# Reading a minibinder's interface with a CopY family regulator

Our target was a CopY family transcriptional regulator from Streptomycetaceae, possibly just one domain of it. The site was a mostly helical surface, where threonines and small hydrophobic residues lay among positively charged side chains.

The target sequence: MAEDGRAARRPHGELVADVLAILWQAEAPLTPQQISDALGRDLARTTVTTILARLYEKGTLTRTREGRGFAYAAVDDAAGLAAGRMRRELEREPRRDLVLKRFVSSLSEGDEEELRRLLLETGESE

The starting design, a three-helix minibinder of 66 residues: SKEEIREIVILKGMELLKEYILNENDDEGMDEAVKQFLEILDEYGVDDDDEIEEIFIEIVKRVKAQ

This is the structural model for those sequences.
């Protein structure tokens, strides 16, 4: 009796959980349209996009460009989860320039050099 | 009040998102509109995931009823 699975009376967070389950099973990043299709519900793509954008900002997802939009993937390793948590802590602080300065100042010389190298690579590619 | 904030956010969301709810052909515009909507939620202090979901469902419902 899954006919009564209409979204009108959903438990808390069930839609987000369904989106995450789809992404965890995916072998590649998925676009909002692909996720909407996999949900099998009559949801506006803007609804799916909003969920994905929030999860990305929380650090739960990564994304890559796909045409003029994005494709999203679940963060699936410890480094990615740690990076997501760092971003959330940075966003929580109103003085994020100061937080960044303190963080960079606390890095070992090796980590500082590696970060500098990665930032130069990323900036040049864009 | 809380109810007034909710209504303001719904109306602002409708303005930002209406064309992308009705016409899903502009991924870049939709992404930008969604980003702006998330900024409005933060500006008005709406950060509870369940409340945000309810607000968005209402936005889509009102847009499609027009």
């Amino acid at each position: 009796m899954a006919e009564d699975g209409r979204a009108a009376r959903r438990p808390h967070g069930e839609l987000v959980a369904d989106v995450l389950a789809i992404l965890w099973q995916a072998e590649a990043p998925l676009t909002p349209q692909q996720i909407s299709d996999a949900l099998g519900r009559d949801l506006a793509r803007t609804t799916v996009t909003t969920i994905l954008a929030r999860l990305y900002e929380k650090g739960t997802l990564t994304r890559t460009r796909e045409g003029r939009g994005f494709a999203y993937a679940a963060v699936d390793d410890a480094a990615g989860l740690a990076a997501g948590r760092m971003r959330r802590e940075l966003e929580r602080e109103p003085r994020r320039d100061l937080v960044l300065k303190r963080f960079v100042s606390s890095l070992s010389e090796g980590d500082e050099e590696e970060l500098r190298r990665l930032l130069l690579e990323t900036g040049e590619s864009e | 009040s809380k109810e007034e904030i909710r209504e303001i956010v719904i109306l602002k969301g409708m303005e930002l998102l209406k064309e992308y709810i009705l016409n899903e052909n502009d991924d870049e515009g939709m992404d930008e509109a969604v980003k702006q909507f998330l900024e409005i939620l933060d500006e008005y202090g709406v950060d509870d995931d369940d409340e945000i979901e309810e607000i968005f469902i209402e936005i889509v419902k009102r847009v499609k009823a027009q």

All structures and binding outcomes here were estimated by computation, and none was measured. Each candidate was built on the running best, initially the starting design, and compared with it.

## Glu28Trp + Asp31Asn

Once Glu28Trp + Asp31Asn was introduced, the binder was predicted to bind far more loosely. On its second helix, Glu28 had grazed target Arg68, and Asp31 had rested against target Phe70. The candidate could not be placed reliably, so its new contacts were unknown. Losing two negative charges near an arginine may have hurt.

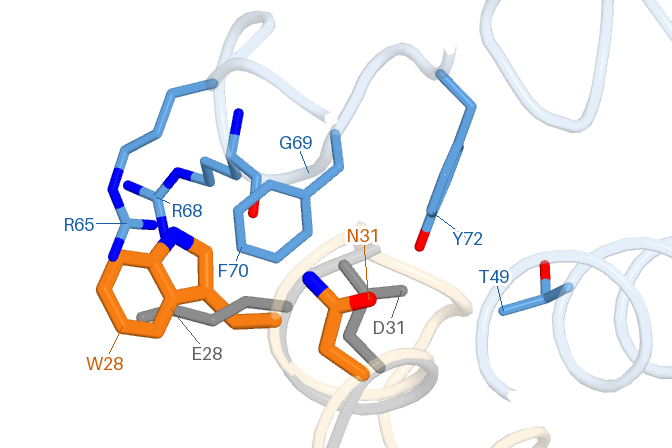
Glu28Trp + Asp31Asn on the earlier pose, with old side chains gray, new ones orange, and target residues, including Arg68 and Phe70, blue. These views use one predicted model apiece and draw its polar contacts as dashes; the description keeps to bonds found in a majority of the models.

## Glu24Arg + Phe56Val

If Glu24Arg + Phe56Val were made, the prediction said, binding would be severely compromised. The binder's loop residue Glu24 had hydrogen-bonded with target Arg45, while Phe56, on its third helix, had covered target Thr46, Thr47 and Thr50. No dependable pose emerged. The new arginine may have repelled Arg45, and valine may have been too small to cover the threonines.

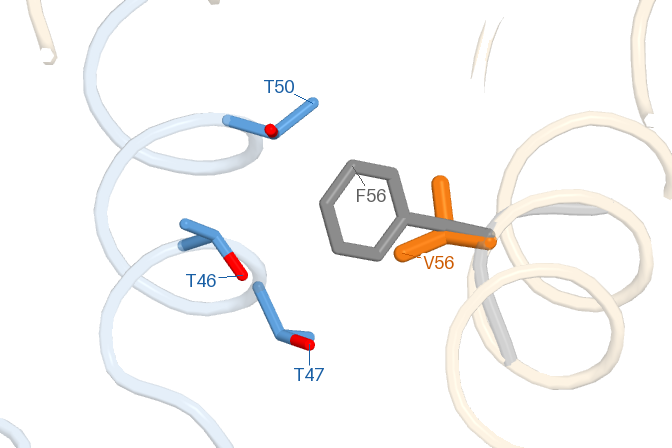
Phe56Val on the earlier pose, beside target Thr46, Thr47 and Thr50.

## Glu24Asp + Asp50Thr

Next came Glu24Asp + Asp50Thr, and predicted binding worsened sharply. Aspartate kept Glu24's charge but shortened its reach toward target Arg45. Binder Asp50, on the third helix, had touched target His12 and hydrogen-bonded to the backbone of Gly13. Either swap could have disrupted hydrogen bonding, though the new arrangement was uncertain.

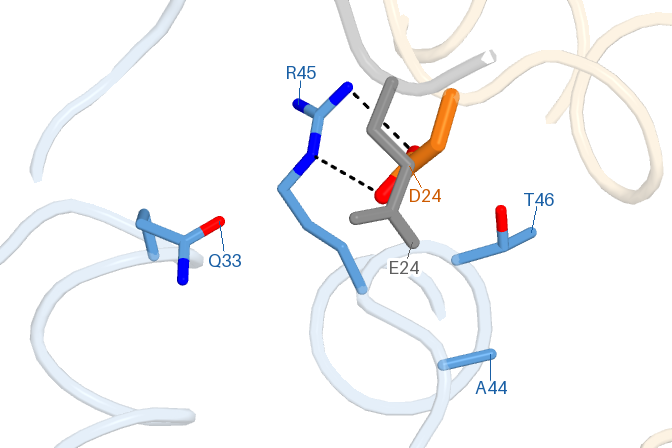
Glu24Asp near target Ala44, Arg45 and Thr46.

## Met30Glu + Asp47Arg

For Met30Glu + Asp47Arg, computed affinity declined steeply. Met30, on the binder's second helix, had nestled against target Arg45, Thr46 and Thr49, while its loop residue Asp47 had brushed target Arg54. Without a trustworthy pose, burying glutamate's charge and bringing two arginines together both remained possible causes.

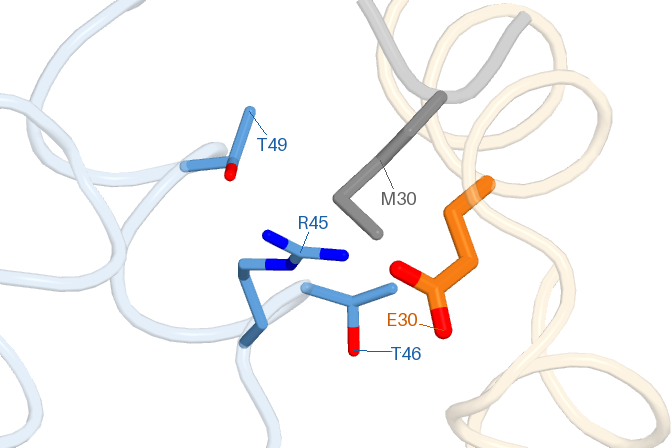
Met30Glu beside target Arg45, Thr46 and Thr49.

## Ile52Asp + Glu53Tyr

With Ile52Asp + Glu53Tyr in place, modelled binding was much looser. On the binder's third helix, Ile52 had leaned on target Arg54, and Glu53 had lightly touched target Gly13 and Leu15. The candidate had no clear placement, perhaps because aspartate could not replace isoleucine's hydrophobic packing, or because tyrosine was too bulky.

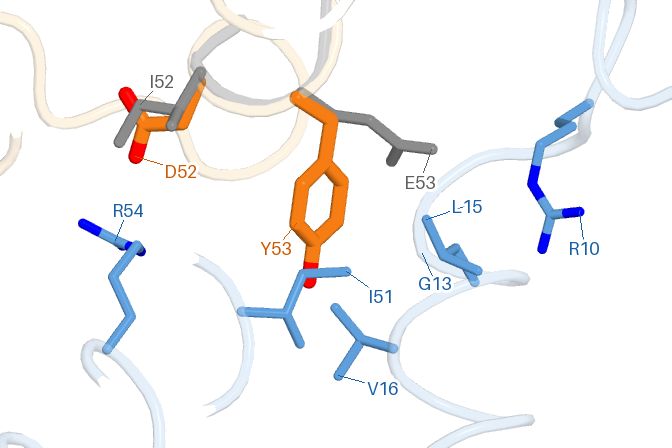
Ile52Asp + Glu53Tyr on the earlier pose, near target Gly13, Leu15 and Arg54.

## Glu24Lys + Asp50Leu

Making Glu24Lys + Asp50Leu was expected to compromise binding badly. Lysine reversed the charge beside target Arg45, and leucine's side chain could not supply Asp50's hydrogen bond to target Gly13. Both were plausible costs, but the complex was too uncertain to show new contacts.

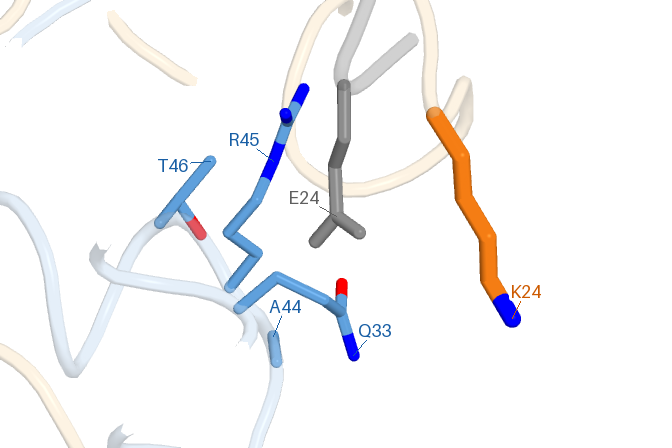
Glu24Lys near target Ala44, Arg45 and Thr46.

## Tyr20Ile + Asp49Leu

The consequence of Tyr20Ile + Asp49Leu was worse predicted binding. Tyr20, on the binder's first helix, had only skimmed target Thr46, whereas Asp49, on its third, had formed salt bridges with target Arg54 and Lys58. Leucine could not keep those bridges, but the pose was unresolved and neither swap could be singled out.

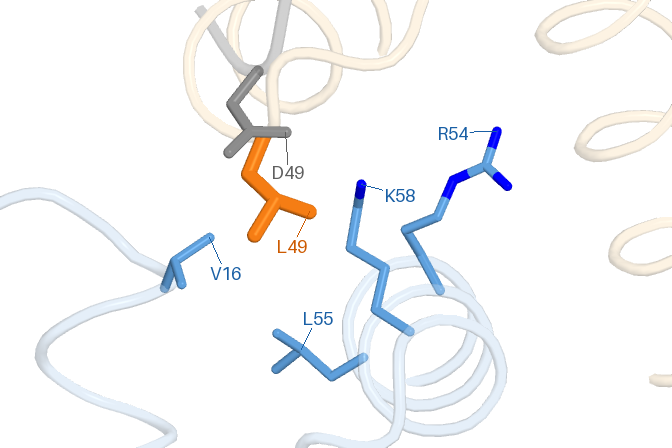
Asp49Leu among target Val16, Arg54, Leu55 and Lys58.

## Glu24Asp + Val60Ile

For Glu24Asp + Val60Ile, predicted affinity declined. The binder's side chain at target Arg45 was again shortened, while Val60, on its third helix and only just reaching target Thr47, grew by a carbon. Lost reach or added crowding might have mattered, though no reliable structure showed which.

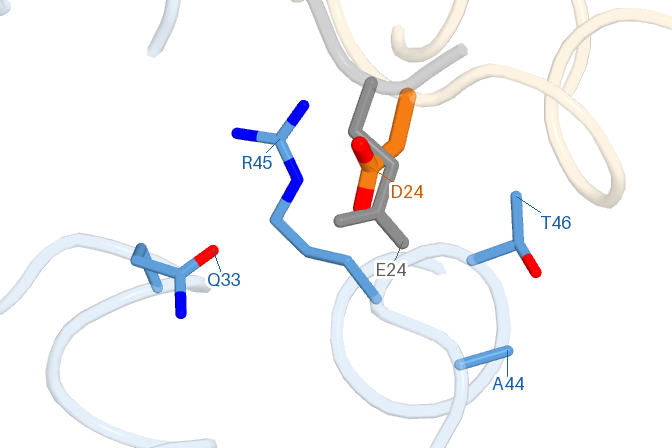
Glu24Asp with target Gln33, Ala44, Arg45 and Thr46.

## Asp31Asn + Asp49Phe

Once it carried Asp31Asn + Asp49Phe, the binder was predicted to hold the target more loosely. One swap removed the charge beside target Phe70, and the other removed the salt-bridge partner of target Arg54 and Lys58. The replacement contacts were unclear, and this candidate alone could not separate the two effects.

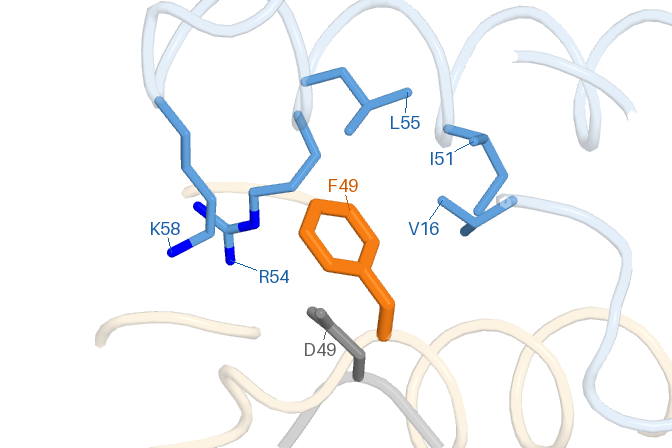
Asp49Phe among target Val16, Arg54, Leu55 and Lys58.

## Asn25His + Leu38Phe

If Asn25His + Leu38Phe were made, the calculation suggested, binding would suffer greatly. The binder's loop residue Asn25 had grazed target Arg45, and Leu38, on its second helix, had fitted against target Ala53 and Arg54. An aromatic ring may have overfilled that space, although no convincing pose confirmed it.

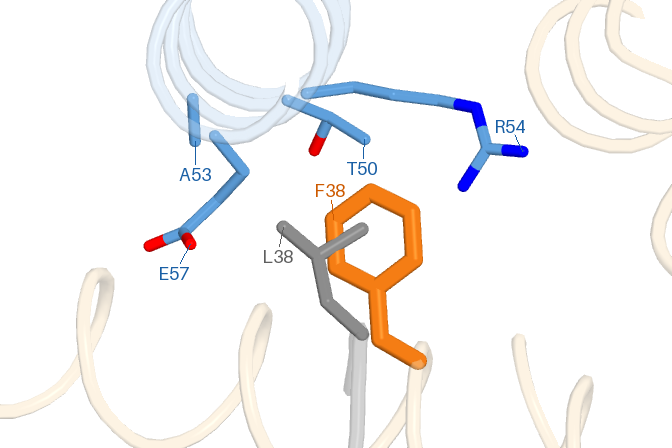
Leu38Phe beside target Thr50, Ala53, Arg54 and Glu57.

## Ile21Leu + Asp27Arg

Then came Ile21Leu + Asp27Arg, and computed binding worsened greatly. Ile21, on the binder's first helix, had sat against target Thr46, and Asp27, on its second, had formed a salt bridge with target Arg45. The new geometry was uncertain. Charge repulsion was a likely cost, but leucine's different branching could also have contributed.

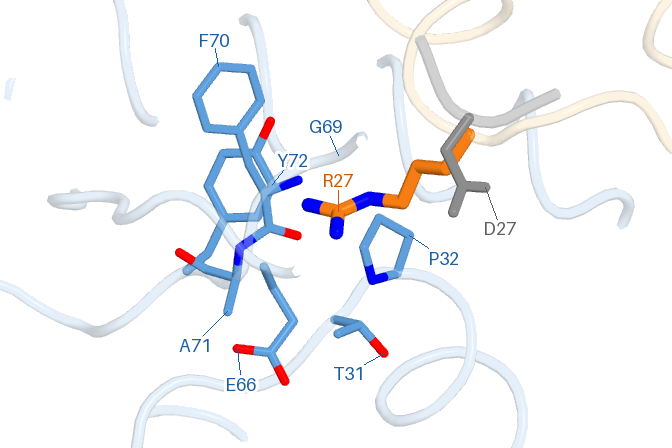
Asp27Arg on the earlier pose, with target Pro32, Phe70 and Tyr72.

## Ile21Asn

For Ile21Asn alone, predicted affinity fell steeply. Isoleucine had offered a hydrophobic surface to target Thr46, and with polar asparagine no reliable pose remained. This suggested that nonpolar packing mattered here, whether for that contact or for the binder's own fold.

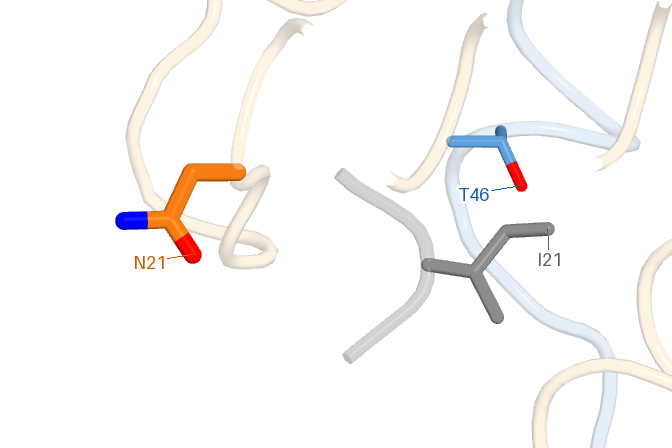
Ile21Asn on the earlier pose, beside target Thr46.

## Asp49Phe

Once Asp49Phe was made alone, the binder was predicted to bind more tightly, and this candidate became the running best. In place of aspartate's salt bridges, phenylalanine lay against target Val16, Arg54, Leu55 and Lys58. Arginine and lysine have long hydrocarbon stems, so this charged patch apparently doubled as a hydrophobic pocket.

Target Arg54 also gained a salt bridge with binder Asp42, although that aspartate came near the like charge of target Glu57. In hindsight, Asp31Asn appeared to be the liability in Asp31Asn + Asp49Phe.

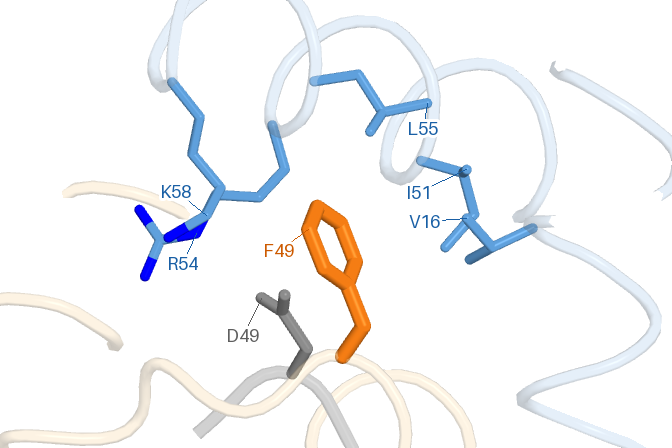
Asp49Phe with target Val16, Ile51, Arg54, Leu55 and Lys58.

## Glu32Lys + Ile57Lys

Adding Glu32Lys + Ile57Lys was expected to improve binding, and both swaps joined Phe49 in the running best. These positions, on the binder's second and third helices, made no lasting contact with the target before or after, so the contacts did not explain the gain.

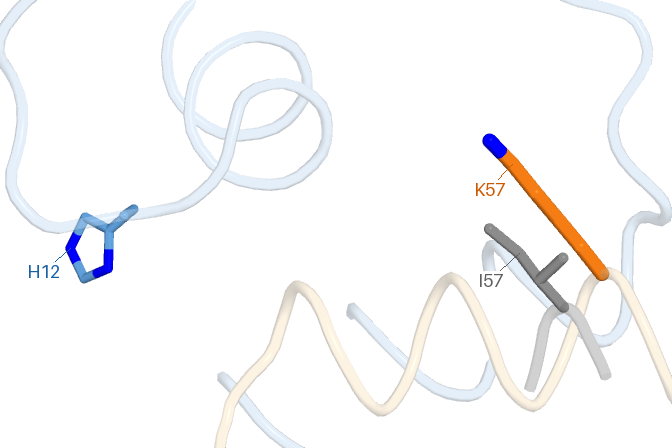
Ile57Lys with target His12.

## Glu53Asp

The consequence of Glu53Asp was far worse predicted binding. In the running best, binder Glu53 lay against target Leu15 and formed a salt bridge with target Arg41. Aspartate kept the charge but gave no dependable pose, suggesting that side-chain length mattered.

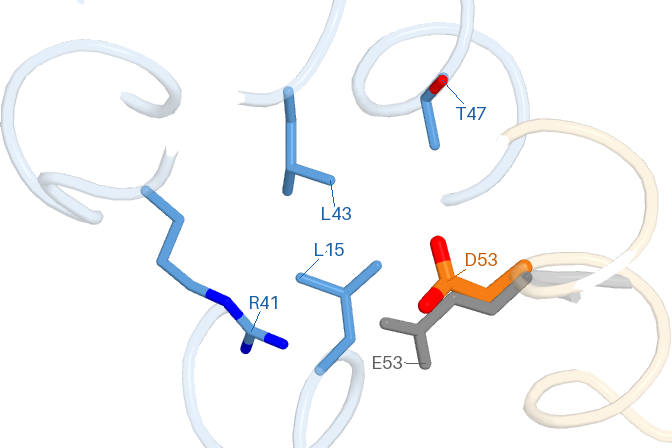
Glu53Asp on the earlier pose, near target Leu15 and Arg41.

## Glu53Lys

For Glu53Lys, computed affinity declined sharply. Lysine offered length for reaching target Leu15, but could not pair with target Arg41 as glutamate had, and its placement was uncertain. Together, the two single swaps suggested that this position needed both reach and negative charge.

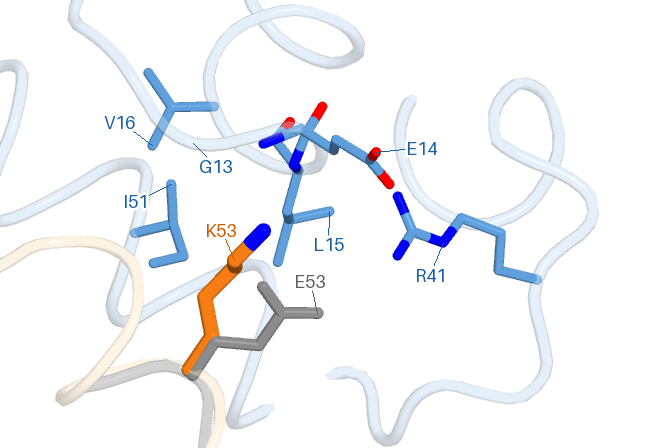
Glu53Lys on the earlier pose, near target Glu14, Leu15 and Arg41.

## Phe56Met

With Phe56Met in place, modelled binding was tighter, and the swap entered the running best. Methionine covered target Thr46, Thr47 and Thr50, just as phenylalanine had. Elsewhere, binder Met30 regained contact with target Thr49 and binder Phe37 reached target Thr50, while binder Phe49 lost a contact with target Ile51. The flexible side chain may have let the helices settle more comfortably.

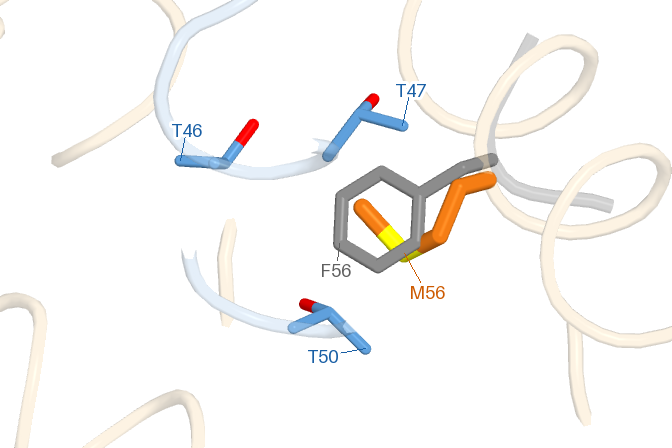
Phe56Met beside target Thr46, Thr47 and Thr50.

## Glu32Lys + Asp49Phe + Phe56Met + Ile57Lys

The best design overall carried these four swaps, and its predicted binding was far better than that of the start.

Its sequence: SKEEIREIVILKGMELLKEYILNENDDEGMDKAVKQFLEILDEYGVDDFDEIEEIMKEIVKRVKAQ

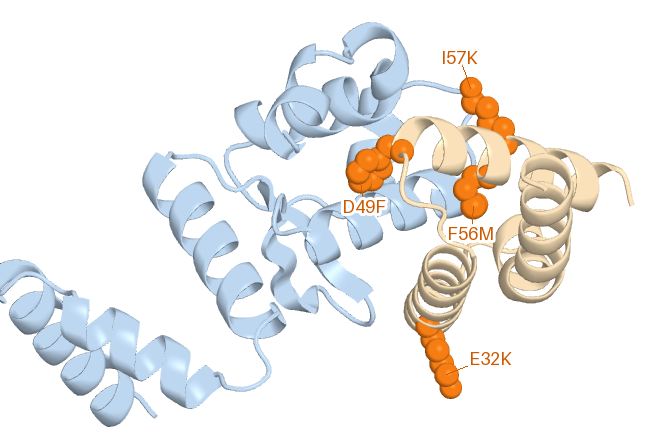
The whole final complex, with the target pale blue, the binder pale orange, and side chains changed from the start as orange spheres.

So what did this target want? The predictions favored hydrophobic cover for its threonines, supplied by binder Ile21, Met30, Val34, Phe37 and Met56, with Leu38 against target Ala53 and Arg54. They preferred methionine to phenylalanine at binder position 56, and phenylalanine to aspartate at binder position 49, facing target Val16 and Leu55.

Around that center, they favored acidic binder residues: Glu24 and Asp27 at target Arg45, Glu28 at target Arg68, Asp31 at target Phe70, Asp42 at target Arg54, Asp50 at target Gly13, and Glu53 at target Leu15.

The clearest things to avoid in the binder were asparagine at position 21 or 31, and shortening Glu53 or reversing its charge. The predictions also discouraged positive charges facing target Arg45 and changes to the binder's hydrogen-bonding Glu24 and Asp50, although that evidence came only from paired swaps.